# A nanobody interface with an S4 domain protein

The target is an S4 domain protein from Veillonellaceae.

Target sequence: MKDIVIKTEKIQLDQFLKWADIVESGGQAGFLIADKKVIVNGEICTVKRKQLVTGDVIIIKDNGKYRLVGAK

Starting nanobody, numbered sequentially like the target: DVQLVESGGGLVHPGGSLRLSCAASGRTSYISAMGWFRQAPGKDREFVAAIELSDGSTYYADSVQGRFTISRDNDKNSVYLQMNSLKPEDTAVYYCAADRDDPGLSEDDPDYYWGRGTQVTVSS

Predicted starting complex, target first:
Amino acid sequence: MKDIVIKTEKIQLDQFLKWADIVESGGQAGFLIADKKVIVNGEICTVKRKQLVTGDVIIIKDNGKYRLVGAK
Amino acid sequence: DVQLVESGGGLVHPGGSLRLSCAASGRTSYISAMGWFRQAPGKDREFVAAIELSDGSTYYADSVQGRFTISRDNDKNSVYLQMNSLKPEDTAVYYCAADRDDPGLSEDDPDYYWGRGTQVTVSS
């Protein structure tokens, strides 16, 4: 599981995927989410603008497992 | 609002081809990507293919990779899906979708504009 530092209290799921270098573009993020490849806290999430906070766990099918952590 | 109009659906035999078209009109300035989803009877809607309108990058579901090709015509705000080597399992209603990237949207707002759908039937 890889810890990803976020600089804000909240981040949208599609923005997080770009921030973590999981995808290269917003379009790629959106379609990864729409293809049901993204699991948020144990449930498949198809909501592109899902708000994420520190402590959230993101699993990407065939890629990896990520946890959001705060800066300092 | 944005209107999406699909065309090109129909009945074909296995191994055949169809080309779907989708034209976007209305407030299109916040659309950065367009694509296709499909829904077979008794199944959830699933992603098929998408294209970034700015640079032409394409994305495909595994089940259609190598058989379907998405393309765009930005002057007409249109995307096309060339479907080759069609199989009975490709039978579905195909929906055009455009991503919604308007400022101020929340997680409660729909992520996509949707067309009305066009039927594709692959039958022997």
């Amino acid at each position: 599981m890889k810890d990803i530092v976020i600089k804000t209290e909240k981040i949208q799921l599609d923005q997080f995927l770009k921030w973590a270098d999981i995808v290269e573009s917003g379009g790629q993020a959106g379609f990864l989410i729409a293809d049901k490849k993204v699991i948020v806290n144990g449930e498949i999430c198809t909501v592109k603008r899902k708000q994420l906070v520190t402590g959230d766990v993101i699993i990407i099918k065939d890629n990896g497992k990520y946890r959001l952590v705060g800066a300092k | 609002d944005v209107q999406l109009v699909e065309s090109g659906g129909g009945l074909v035999h296995p191994g055949g081809s169809l080309r779907l078209s989708c034209a976007a009109s209305g407030r299109t300035s916040y659309i950065s990507a367009m694509g296709w989803f499909r829904q077979a009877p008794g199944k959830d809607r699933e992603f098929v293919a998408a294209i970034e309108l700015s640079d032409g990058s394409t994305y495909y579901a595994d089940s259609v990779q190598g058989r379907f090709t998405i393309s765009r015509d930005n002057d007409k705000n249109s995307v096309y899906l060339q479907m080759n080597s069609l199989k009975p399992e490709d039978t579905a209603v195909y929906y055009c979708a455009a991503d919604r990237d308007d400022p101020g949207l929340s997680e409660d707002d729909p992520d996509y504009y949707w067309g009305r759908g066009t039927q594709v039937t692959v039958s022997s």

Every structure and outcome here reflects a computational prediction of the interface, not a laboratory measurement.

## Position 55 in CDR2

The first variant changes D to S at position 55, where the binder makes no lasting contact. On the matter of this mutation, predicted binding is essentially unaffected. S55 also lacks a partner, which probably explains the indifference. The starting design remains the parent, the best design so far.

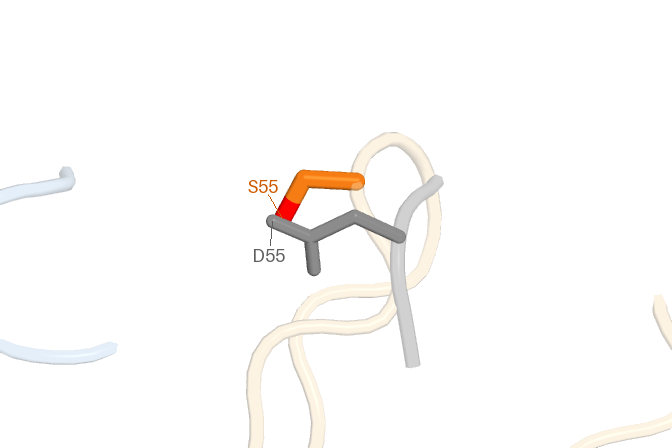
D to S at position 55, with no target residue near enough to draw; close-ups show old side chains in gray, new ones in orange and target residues in blue. These views use one predicted model apiece and draw its polar contacts as dashes; the text follows the consensus of the predictions, so the two can differ.

## CDR3 and the target helix

Next comes D to G at position 99, removing a salt bridge to target K48. It seems that this mutation is inconsequential for predicted binding, and the parent stays. G99 only grazes target G27 and F31, and the pose shifts, so new hydrogen bonds from binder S32 may offset the losses.

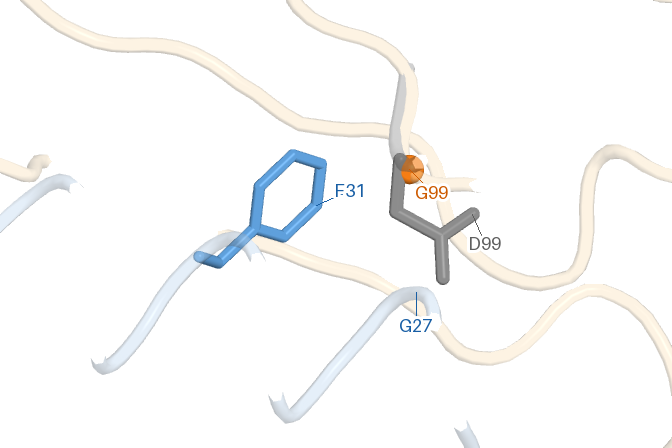
D to G at position 99 near target G27 and F31, with the parent overlaid on the new pose.

The same salt-bridging residue is replaced in D to T at position 99. There is reason to expect much stronger binding, and this variant becomes the parent. T99 rests against target G30 and F31, suggesting that compact packing on this helix is worth more than the charge pair.

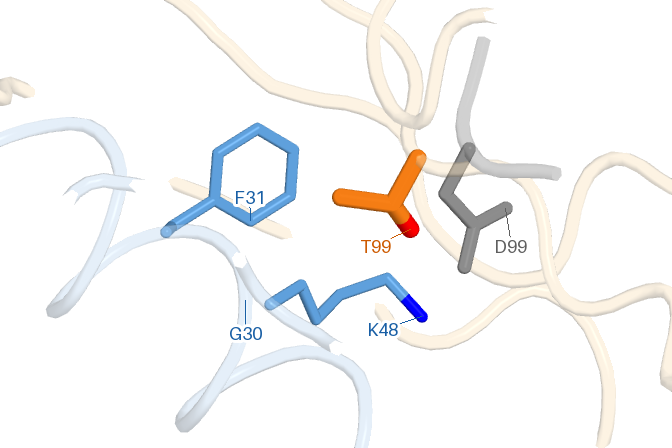
D to T at position 99, with target G30, F31 and K48.

Y to K at position 112 replaces a residue that hydrogen-bonds to the target's G30 backbone and lies against G30, A34 and K48. This mutation yields a far looser binder in prediction. No reliable pose emerges; a flexible cation is plausibly a poor substitute for a ring beside target K48.

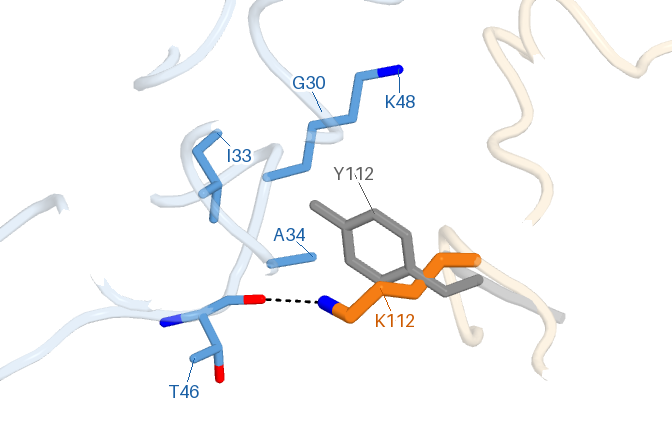
Y to K at position 112, with target G30, A34 and K48.

Y to S at position 112 exchanges the same ring for a small hydroxyl side chain. The mutation appears highly detrimental to predicted binding. S112 holds no contact, and binder F37 and F47 lose helix contacts too, suggesting that this site needs bulk.

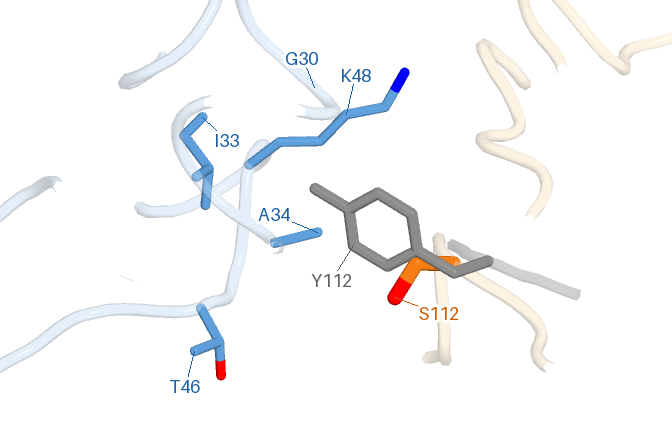
Y to S at position 112, with target G30, A34 and K48.

One variant combines T to A at position 58, T to G at position 99 and Y to F at position 112. T58 has no stable partner, while the other two meet the helix. For this combination, predicted binding improves, and all three mutations are carried forward. A58 stays unengaged, G99 brushes the helix, and F112 covers target G30, F31 and A34. Binder S32 gains hydrogen bonds to target S25 and G27. Without its hydroxyl, the ring may settle more closely onto the nonpolar patch.

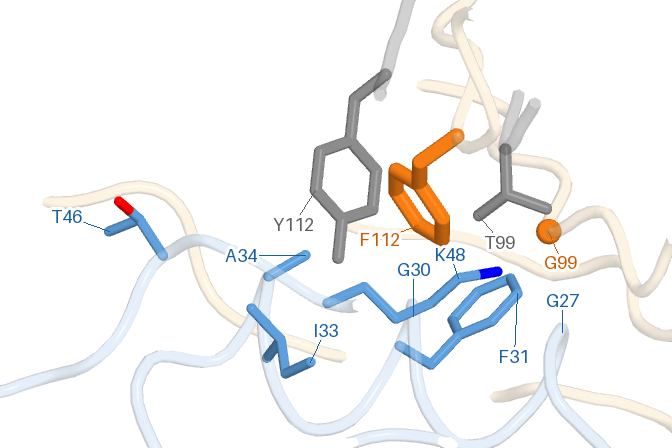
Y to F at position 112 and T to G at position 99, with target G27, G30, F31 and A34.

## The polar rim

The next mutations are E to H at position 52, R to K at position 100 and E to Y at position 107. E52 touches target E24 and S25, while the backbones of the others bond to target K48 and R49, respectively. It seems that the set is strongly unfavorable to predicted binding. H52 keeps the S25 bond and Y107 leans on R49, but K100 bonds to target G27 instead. Binder Y59 and D101 lose links to target E24 and K18. This rearrangement may be costly, though no single mutation can be blamed.

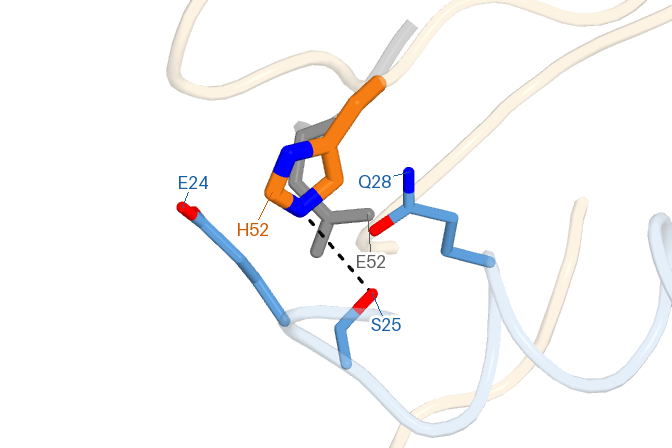
E to H at position 52, with target E24, S25 and Q28.

Another variant joins Y to R at position 30, S to D at position 32 and S to D at position 106. Y30 is unengaged, S32 bonds to target S25 and G27, and the S106 backbone bonds to target R49. There is reason to expect weaker binding. Of these contacts only the S25 bond disappears, hinting that serine suits position 32 better, although the altered charges may also matter.

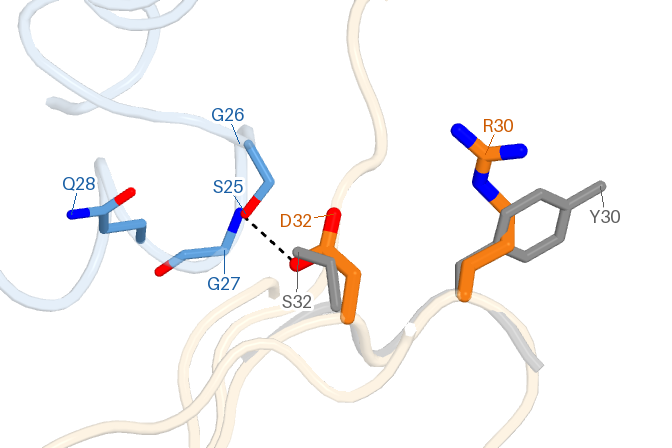
S to D at position 32 and Y to R at position 30, with target S25 through Q28.

P to D at position 103 alters a CDR3 residue with no persistent target contact. It yields a binder predicted to be about equivalent to the parent and is not retained. D103 is likewise unpaired, presumably facing solvent.

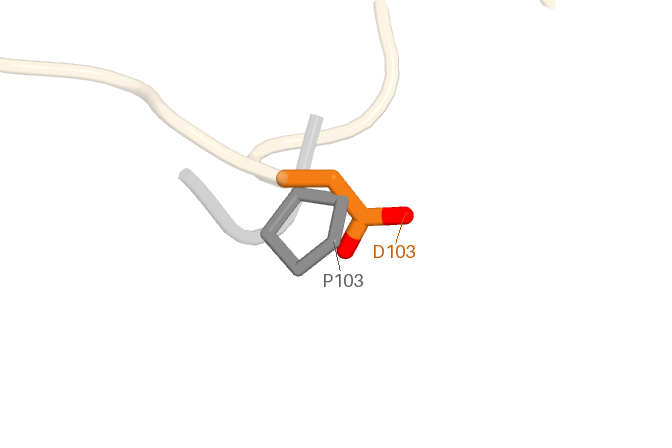
P to D at position 103, with no target residue near enough to draw.

## Around target F31 and K48

G to W at position 35 comes with F to Y at position 112. G35 skims target F31, and F112 covers target G30, F31 and A34. The pair appears severely detrimental to modelled binding. No dependable pose is found, so crowding of F31 by tryptophan is only a possibility.

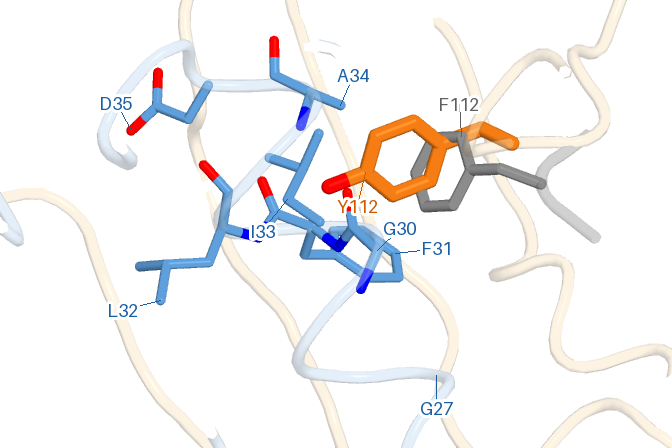
F to Y at position 112, overlaid on the parent's pose, with target G30, F31 and A34.

F to Y at position 112 alone adds just a hydroxyl to that helix-covering ring. With this mutation, predicted binding suffers greatly. Y112 regains the bond to the target's G30 backbone, but both it and binder F47 lose their packing against target F31. This isolates the value of F112 in a parent carrying G99, where the hydrogen bond apparently cannot repay the lost nonpolar contact.

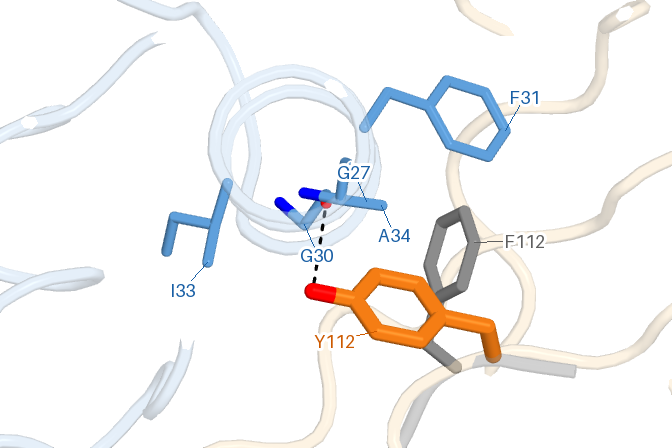
F to Y at position 112, with target G27, G30, F31 and A34.

G to F at position 99 is combined with R to K at position 100 and S to R at position 106. G99 lightly meets the helix, and the other two bond through their backbones to target K48 and R49. It seems that these mutations are very unfavorable to computed binding. F99 reaches target G27, G30 and K48 and R106 keeps its bond, but K100 disengages and binder S32 loses both hydrogen bonds. The new ring may wedge CDR1 away.

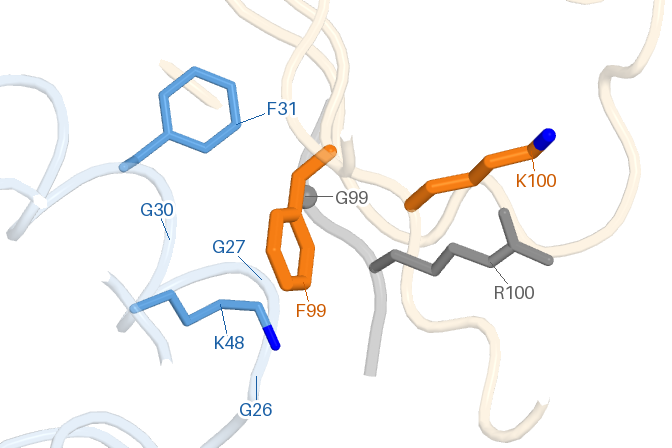
G to F at position 99 and R to K at position 100, with target G27, G30 and K48.

G to A at position 99 adds a methyl at that light contact, while D to S at position 111 removes salt bridges to target K48 and R49. There is reason to expect that the pair weakens binding. A99 meets target F31, S111 still touches K48, and binder D101 takes over the salt bridges, but S32 again loses its bonds. Either mutation could be responsible; the earlier gain with T99 argues against a simple size limit.

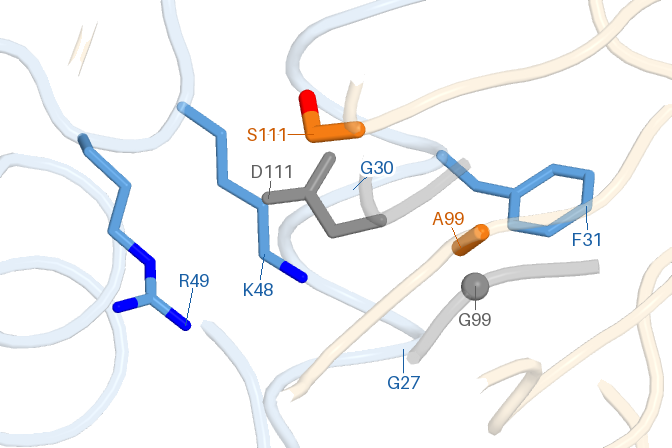
D to S at position 111 and G to A at position 99, with target F31, K48 and R49.

G to L at position 35 and A to T at position 97 enlarge two neighbors of target F31, alongside D to N at position 109, whose backbone bonds to target R49. Together they yield a binder predicted to be far looser. The pose is too uncertain to interpret, though the larger residues may fill space that F31 needs.

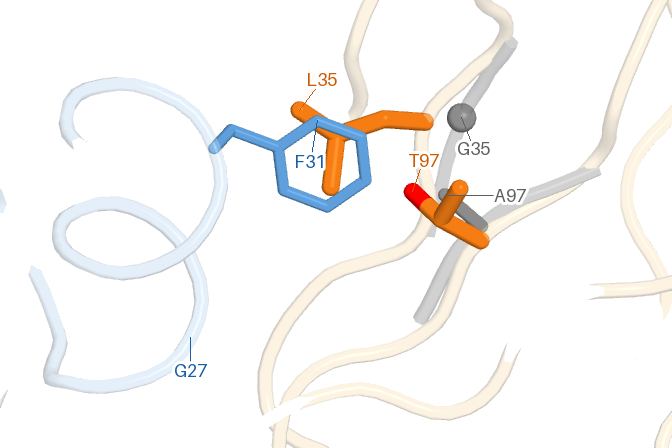
G to L at position 35 and A to T at position 97, overlaid on the parent's pose, with target G27 and F31.

## CDR2 and target E24

E to S at position 52 and Y to P at position 59 replace residues that hydrogen-bond to target S25 and E24, respectively; Y59 also rests on target Q28. The pair appears deeply detrimental to predicted binding. S52 scarcely reaches the target and P59 holds no contact. A new bond from binder S54 to E24 seems insufficient, and proline may also distort the strand.

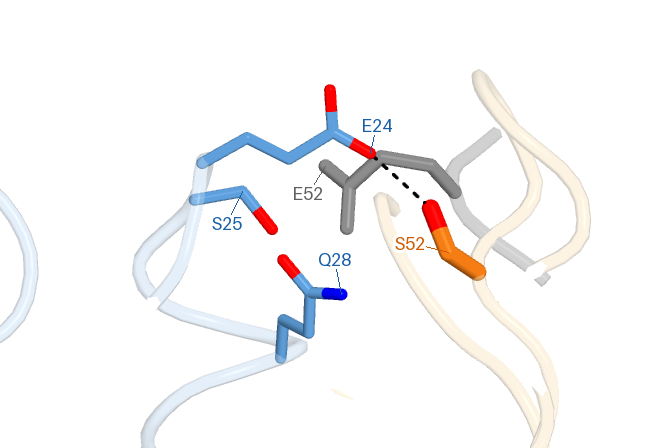
E to S at position 52, with target E24, S25 and Q28.

D to S at position 55 returns, with S to N at position 57. In this parent, D55 sits near the like-charged target E24, which S57 just brushes. For this pair, predicted binding improves, and the variant becomes the parent. S55 and N57 both hydrogen-bond to E24, and binder D62 gains a salt bridge to target K61, although Y59 loses its E24 bond. Trading repulsion for hydrogen bonds is the likely benefit. S55 made no difference earlier, so any contribution may depend on N57 or on the changed pose.

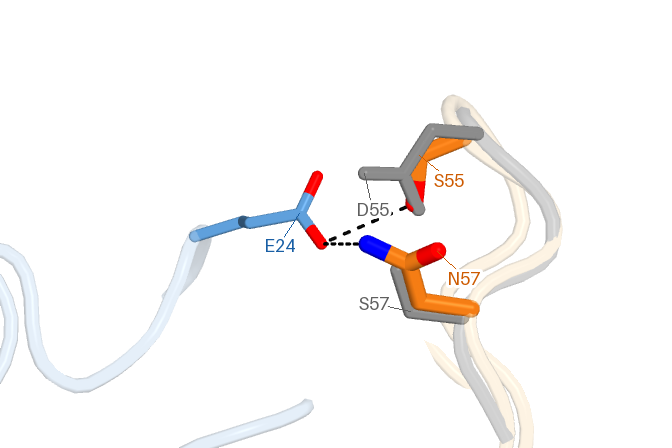
D to S at position 55 and S to N at position 57 near target E24, with the previous parent overlaid on the new pose.

G to M at position 35, E to Q at position 52 and L to E at position 105 change residues that adjoin, in turn, target F31, the E24 and S25 loop, and R49. It seems that the combination is sharply unfavorable to predicted binding. No trustworthy pose remains to explain why. All three variants that enlarge G35 share this result, which implicates crowding, but each carries other mutations.

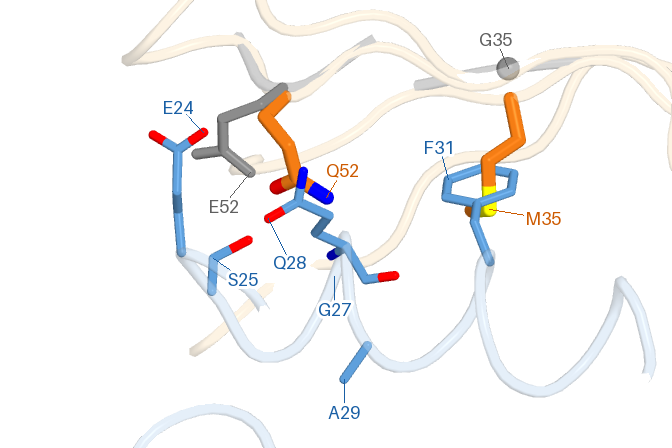
E to Q at position 52 and G to M at position 35, overlaid on the parent's pose, with target E24, S25 and F31.

## The whole interface

The best design carries S55, N57, A58, G99 and F112. It is predicted to bind far better than the starting nanobody, with moderate confidence in the modelled interface.

Final sequence: DVQLVESGGGLVHPGGSLRLSCAASGRTSYISAMGWFRQAPGKDREFVAAIELSSGNAYYADSVQGRFTISRDNDKNSVYLQMNSLKPEDTAVYYCAAGRDDPGLSEDDPDFYWGRGTQVTVSS

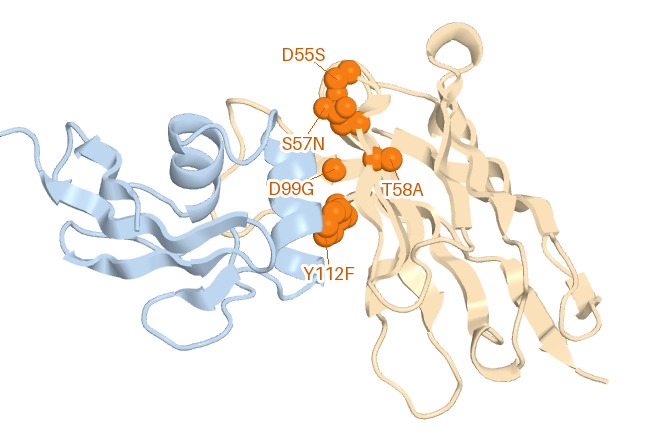
The final complex, with the target in pale blue, the binder in pale orange and side chains that differ from the start as orange spheres.

The predictions favor a nonpolar cradle for target F31, built from binder A33, F37, F47, A50, A97 and F112. Positions 99 and 112 are best chosen together: threonine serves well with tyrosine, while glycine calls for phenylalanine. At the rim, they favor neutral hydrogen-bonding side chains, with S32 facing target S25 and G27, and S55 and N57 facing target E24. More tentatively, they support keeping binder E52, Y59 and the acidic D111 near target K48. They disfavor lysine or serine at position 112 and, on the evidence of combined mutations only, a large ring at position 99 or a bulky replacement for G35.